The surface this nanobody covers is a patch of exposed leucines, a valine and a phenylalanine, spread over loops, a strand and helical turns, with glutamates and an arginine around the rim. It belongs to TsaE, a tRNA threonylcarbamoyladenosine biosynthesis protein from Alkalispirochaeta.

Target sequence: MIITLQGDLGAGKSVFARALGRALGVEEPMPSPTFSLVHEYQGRLPLLHIDLYRLSGEDEFDLLGLEEAMEGAATLVEWPERAPRLLEEAAVRVTITIASQAPHPHDQIRTITIE

Starting nanobody: QVQLVESGGGLVQAGGSLRLSCAASGAGVIILMMTWFRQAPGKEREFVAAVFLPAGITTYLPSVKGRFTISRDNAKNTVYLQMSSLKPEDTAVYYCGGLFTLLDGDDPARPYWGQGTQVTVSS

All structures and binding effects here are computed predictions, so none should be taken as an experimental finding. Residues are numbered sequentially along each chain, with no antibody numbering scheme. Each step edits the current lead, meaning the best binder so far.

Q: Binder F52, in CDR2, rests against target L37, V38, L64 and L66, while its neighbor L53 grazes target F35 and S36. True or false: F52V with L53N would outperform the starting design.

A: False, it is predicted to bind far worse, and no reliable binding arrangement emerges. Both edits remove hydrophobic surface, but this step cannot apportion the blame.

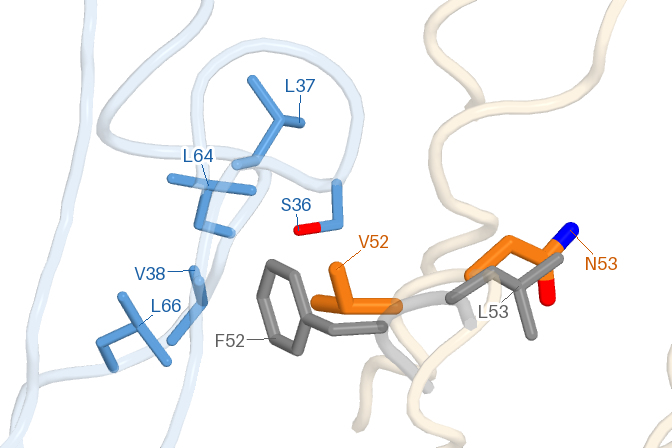
F52V and L53N near target S36, L37, V38, L64 and L66, with old side chains in gray, new ones in orange and target residues in blue. Here and below, any dashes link polar atoms that lie close in one sampled model; only those that persist from model to model count as bonds in the text.

Q: Binder P108, in CDR3, lies against target S56. Is the P108L variant worse at binding than the current lead?

A: No, it is predicted to be better. The leucine leans on target R54, and binder D107 gains a backbone hydrogen bond to that arginine. Replacing proline may free the loop to settle around it. P108L carries forward.

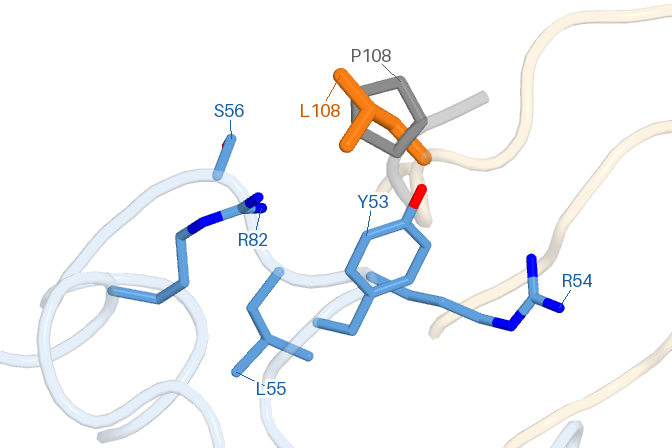
P108L beside target Y53, R54, L55, S56 and R82.

Q: Binder T58, in CDR2, has no lasting contact with the target. Is binding diminished in the T58I variant?

A: Yes, modelled binding is diminished. Isoleucine makes no lasting contact either. Binder M33 and T35 pick up target L63, while binder K65 loses its salt bridge to target E68, so the effect looks indirect.

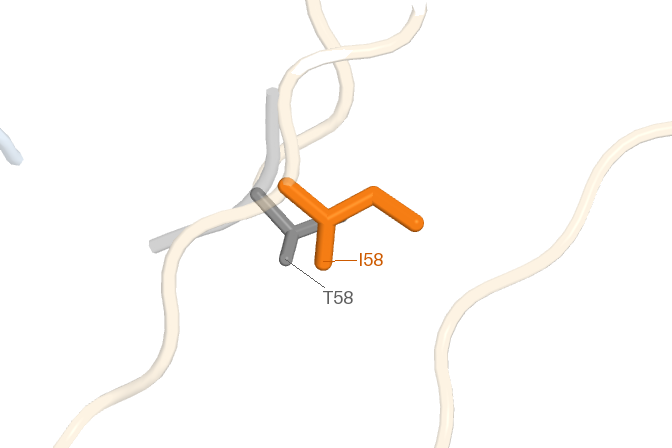
T58I, with no target residue close enough to draw.

Q: Binder I30, in CDR1, sits against target F35, and binder A50, in CDR2, just reaches target L64. What would I30Q with A50I do to target engagement?

A: Much weaker engagement is predicted. The glutamine lets go of target F35, and the isoleucine only brushes target L64, G65, L66 and A69. The nanobody shifts, gaining some contacts, but its L32 and F52 both leave target L37. Lost hydrophobic contact, added bulk or both could be responsible.

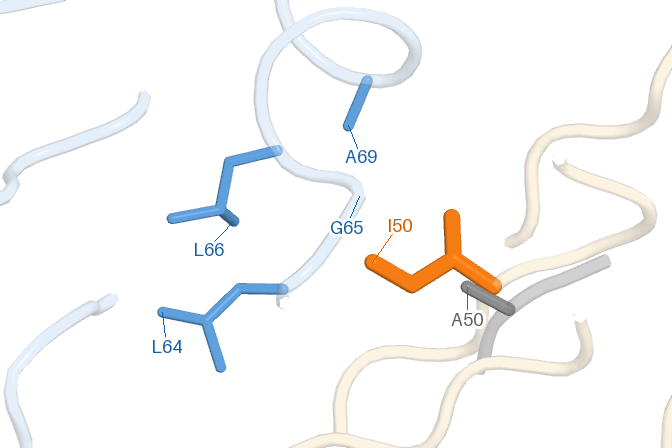
A50I near target L64, G65, L66 and A69, with the old binder laid onto the new pose.

Q: Binder F52 spans target L37, V38, L64 and L66. Up, down or flat: how does F52V alone affect binding?

A: Sharply down in the prediction, with no dependable placement on the target. This edit is damaging even without L53N. Valine is probably too short to fill the hydrophobic hollow that the ring occupies.

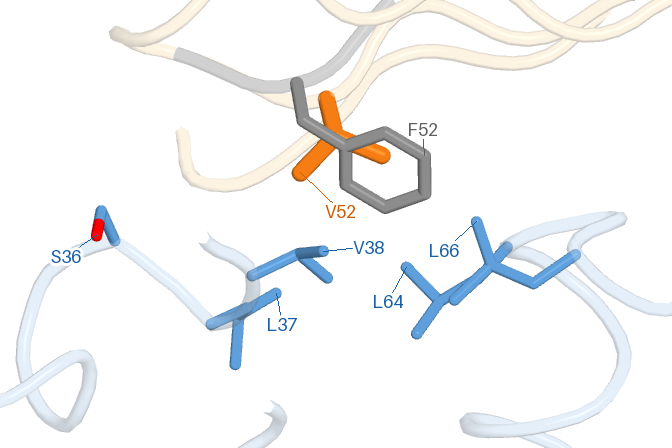
F52V facing target S36, L37, V38, L64 and L66.

Q: Binder L32, in CDR1, contacts target F35 and L37, and binder I57, in CDR2, lies along target V38, H39 and E40. What is your best estimate: does L32I with I57T strengthen, weaken or preserve binding?

A: It weakens binding greatly, by this computed estimate, and leaves no convincing complex. Isoleucine branches closer to the backbone than leucine, and threonine is smaller and more polar than isoleucine. Either change might spoil the fit.

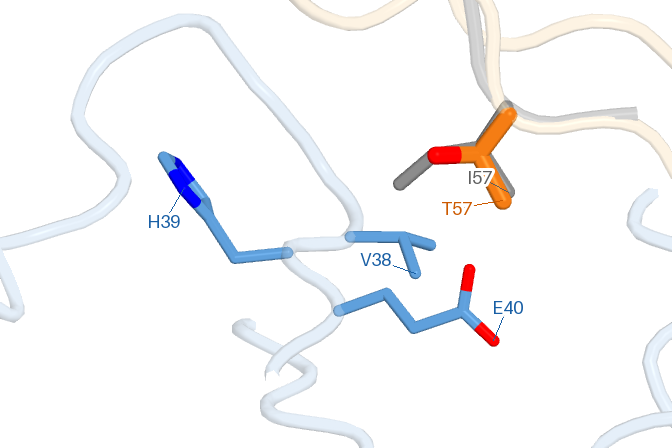
I57T near target V38, H39 and E40, with the variant laid onto the earlier pose.

Q: Binder L99, in CDR3, presses against target E60 and L63. True or false: L99V would outperform the current lead.

A: False, it is expected to fall far short, and its position on the target becomes uncertain. Valine is still hydrophobic but one carbon shorter, suggesting that reaching the target helix takes leucine's length and shape.

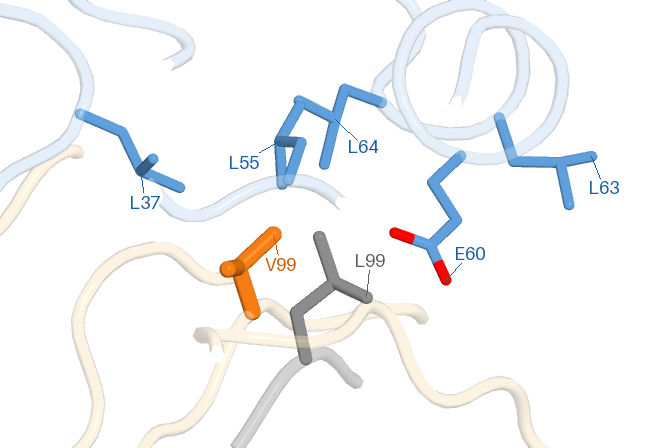
L99V among target L37, L55, E60, L63 and L64.

Q: Binder L32 nestles against target F35 and L37. Is the L32Y variant worse at binding than the current lead?

A: Yes, it is predicted to be worse. Tyrosine keeps both partners and adds contact with target R54, including a hydrogen bond. Those contacts don't explain the loss, though fitting a larger, more polar side chain here may carry a cost.

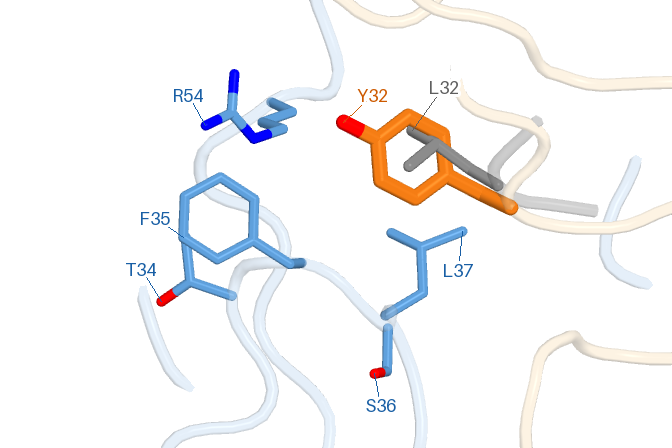
L32Y beside target T34, F35, S36, L37 and R54.

Q: Binder A109, in CDR3, touches target R54 and shares a backbone-to-backbone hydrogen bond with it. Is binding diminished in the A109G variant?

A: Yes, predicted binding is greatly diminished, with no well-defined complex. Glycine could make the same bond, but losing the methyl group removes packing surface and probably loosens the backbone that presents it.

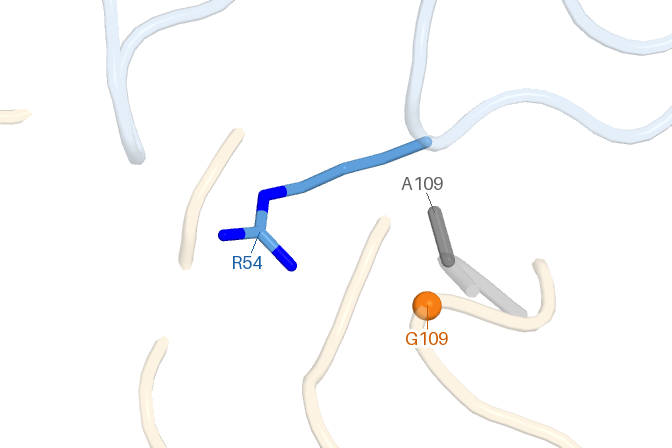
A109G beside target R54, with the variant laid onto the earlier pose.

Q: Binder T35, in CDR1, makes only glancing contact with target L63. Can you predict the consequence of T35W for target engagement?

A: Engagement is expected to be much weaker, and the nanobody finds no clear seat. A light contact need not mean spare room, and tryptophan is probably too large for this spot.

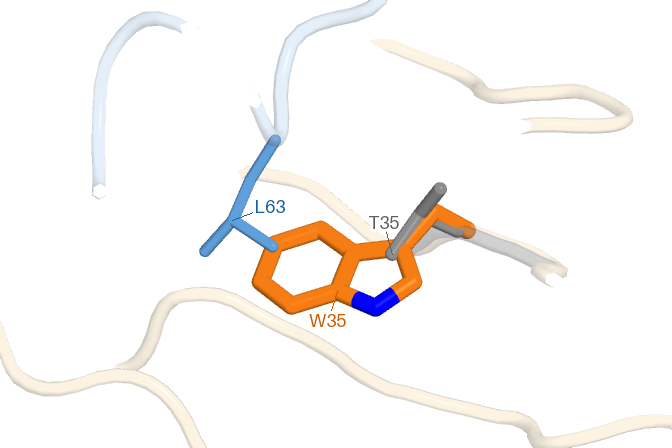
T35W beside target L63, with the variant laid onto the earlier pose.

Q: Binder D104, in CDR3, has no regular partner on the target. Up, down or flat: how does D104G affect binding?

A: Flat, as modelled. Glycine finds no partner either, so the acidic side chain seems to contribute little to the interface. The current lead keeps its aspartate.

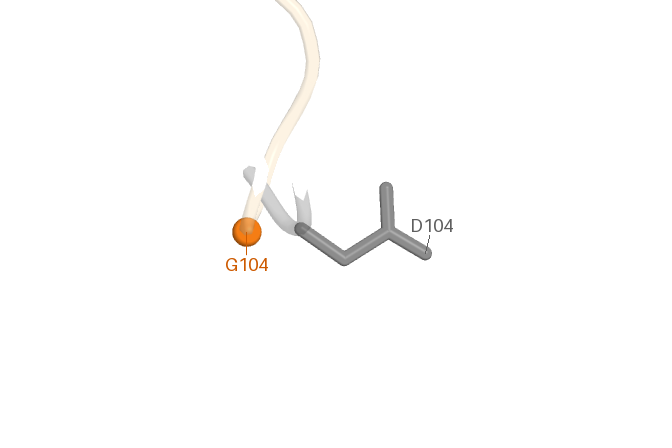
D104G, with no target residue near enough to show.

Q: Binder L53 skims target F35 and S36, and binder T101, in CDR3, skims target F35 and R54. Would you estimate that L53Y with T101V strengthens, weakens or preserves binding?

A: It strengthens binding, by this prediction. The tyrosine still only skims its partners, while the valine settles onto target F35. Trading a hydroxyl for a methyl plausibly suits that ring, but neither edit can claim the gain alone. The salt bridge from binder K65 to target E68 disappears, so it seems dispensable. Both edits join P108L in the current lead.

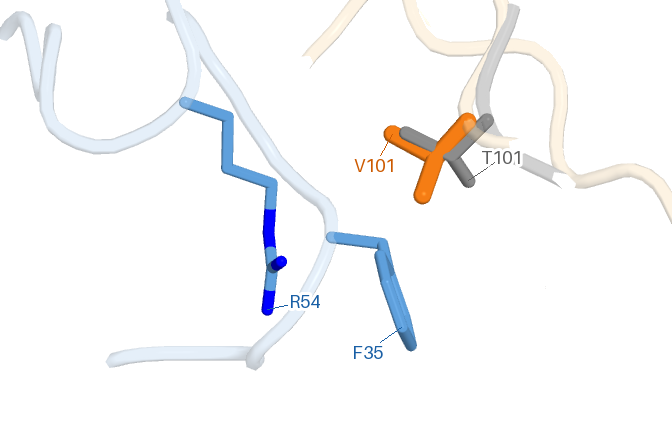
T101V next to target F35 and R54.

Q: Binder A55, in CDR2, makes no sustained target contact. True or false: A55S would outperform the current lead.

A: False, it is predicted to underperform badly. Serine grazes target V38, and binder P62 loses contact with target E68. These small changes do not readily explain so large a drop.

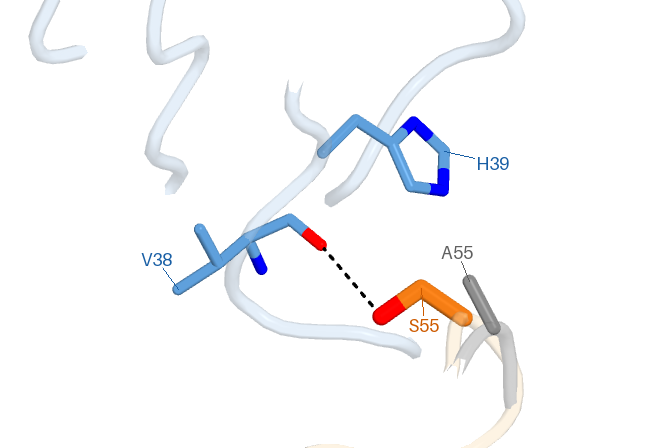
A55S near target V38 and H39.

Q: Binder L32 now touches target F35, L37 and R54, and binder L108 also rests on that arginine. Is L32W with L108M worse at binding than the current lead?

A: Yes, far worse in the prediction. Tryptophan keeps the same partners and methionine adds target L55 and S56, but binder I30 loses target F35. A bulky ring crowding CDR1 would fit the L32Y result, although the methionine may share the blame.

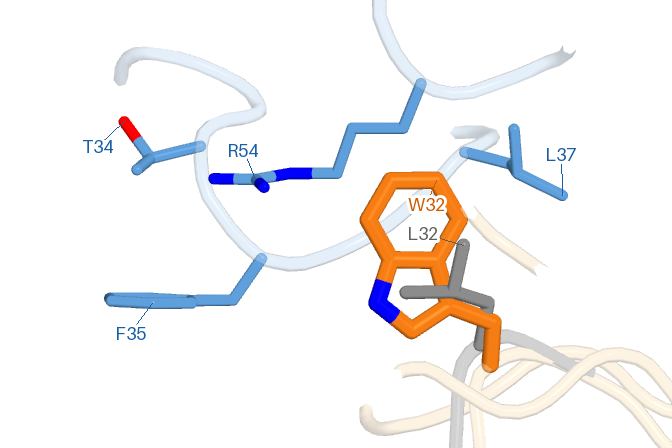
L32W beside target T34, F35, L37 and R54.

Q: Binder I57 lies across target V38, H39 and E40. Is binding diminished in the I57F variant?

A: No, predicted binding is enhanced. Phenylalanine keeps target V38 and E40 and trades target H39 for L48. The ring probably covers more hydrophobic surface on the strands, outweighing a lost hydrogen bond from binder T59 to the backbone of target G65. I57F joins the current lead.

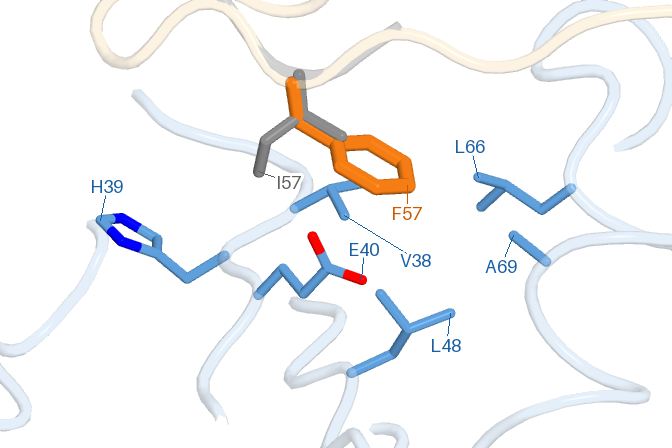
I57F among target V38, H39, E40, L48, L66 and A69.

Q: Binder A109 still pairs its backbone with that of target R54. What would A109G do to engagement in this updated lead?

A: Much weaker engagement is predicted again, without a trustworthy binding arrangement. The gains elsewhere apparently cannot make up for a more flexible backbone here.

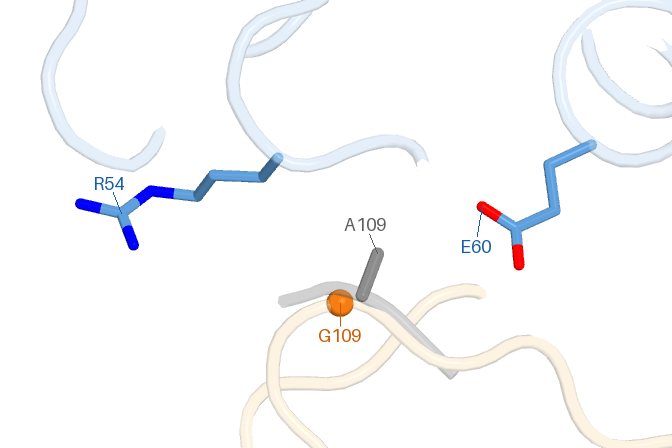
A109G near target R54 and E60, with the variant laid onto the earlier pose.

Q: Binder P111, in CDR3, lightly touches target E60 and L63. Up, down or flat: how does P111A affect binding?

A: Computed binding is flat. Alanine just reaches target E60, while binder M33 and T35 gain contact with target L63. The proline ring seems unnecessary, but with no clear gain the current lead stands.

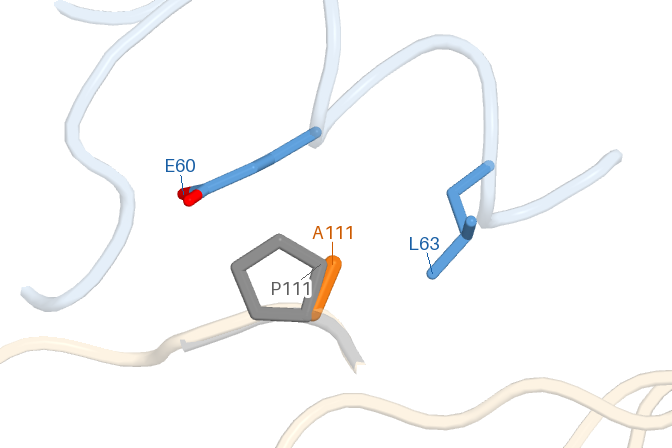
P111A beside target E60 and L63.

Q: Binder P111 remains at the fringe of target E60 and L63. By your best estimate, does P111F strengthen, weaken or preserve binding?

A: It preserves binding, by this computed estimate. Phenylalanine makes fuller contact with target L63 to no clear benefit, which suggests a tolerant edge position. The edit is not kept.

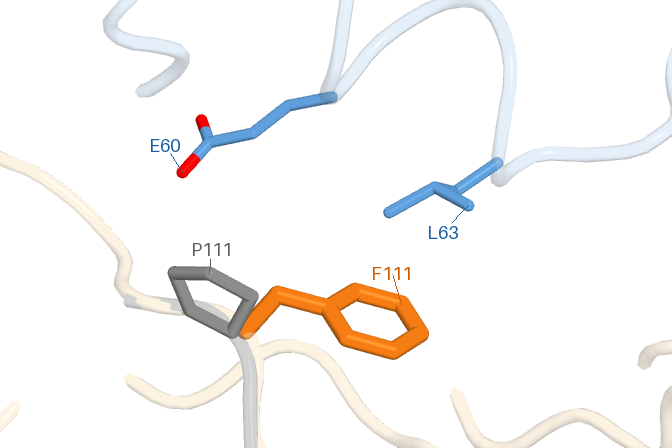
P111F beside target E60 and L63.

Q: Binder M33, in CDR1, leans on target L64, while binder A55 has no stable partner. True or false: M33A with A55S would outperform the current lead.

A: False, it is predicted to underperform. The new alanine scarcely reaches target L64, though the serine hydrogen-bonds to the backbone of target V38. Binder T35 gains target L63, and binder P111 gains target E60. Losing methionine's reach may hurt, but A55S fares badly alone on an earlier lead, so the cause stays open.

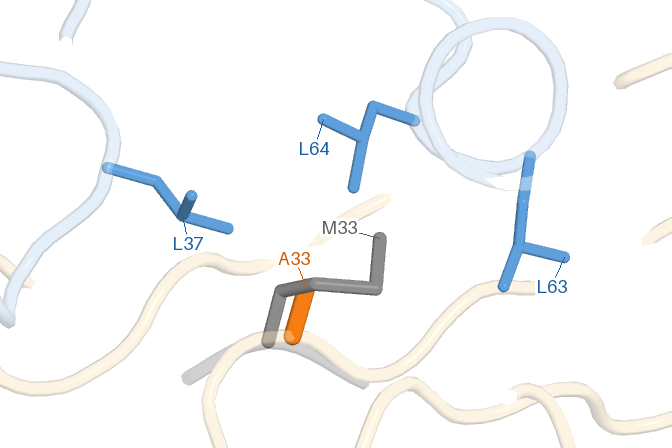
M33A near target L37, L63 and L64.

The best design overall carries L53Y, I57F, T101V and P108L. It is predicted to bind far better than the starting nanobody, with a confidently modelled interface.

Final nanobody: QVQLVESGGGLVQAGGSLRLSCAASGAGVIILMMTWFRQAPGKEREFVAAVFYPAGFTTYLPSVKGRFTISRDNAKNTVYLQMSSLKPEDTAVYYCGGLFVLLDGDDLARPYWGQGTQVTVSS

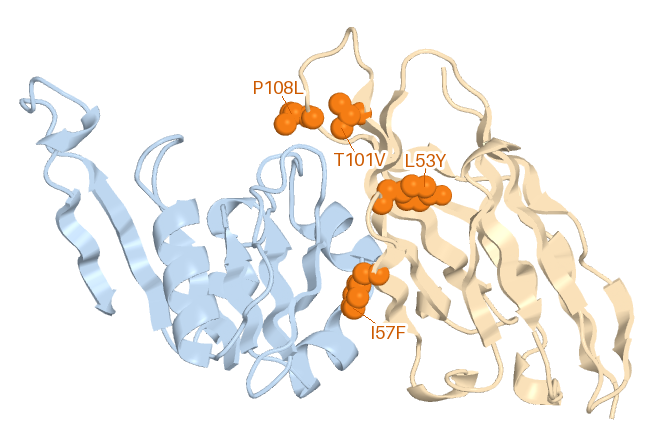
The whole final complex, with the target in pale blue, the binder in pale orange and side chains that differ from the start as orange spheres.

So what does this target want? The predictions favor well-fitted hydrophobic side chains across its exposed patch. In CDR2, that means phenylalanine at binder position 52, over target L37, V38, L64 and L66, and another at binder position 57, reaching target L48. On the helical side, binder L99 appears to need its full length against target E60 and L63. Binder framework residues F37 and W113 also cover that leucine, and binder M33 meets target L64.

Around target F35, the favored arrangement keeps aliphatic binder I30 and L32, with Y53 and V101 supported only as a pair. At target R54, the predictions favor a CDR3 that offers backbone hydrogen bonds from D107 and A109, with leucine between them.

The edits to avoid, by these predictions, are valine at binder position 52 or 99, glycine at 109, large aromatics at 32 or 35, and the harmless-looking A55S and T58I. Binder positions 104 and 111 tolerate the replacements tried. An extra contact or hydrogen bond is no guarantee of better modelled binding, and side chains that match the available space seem to matter more.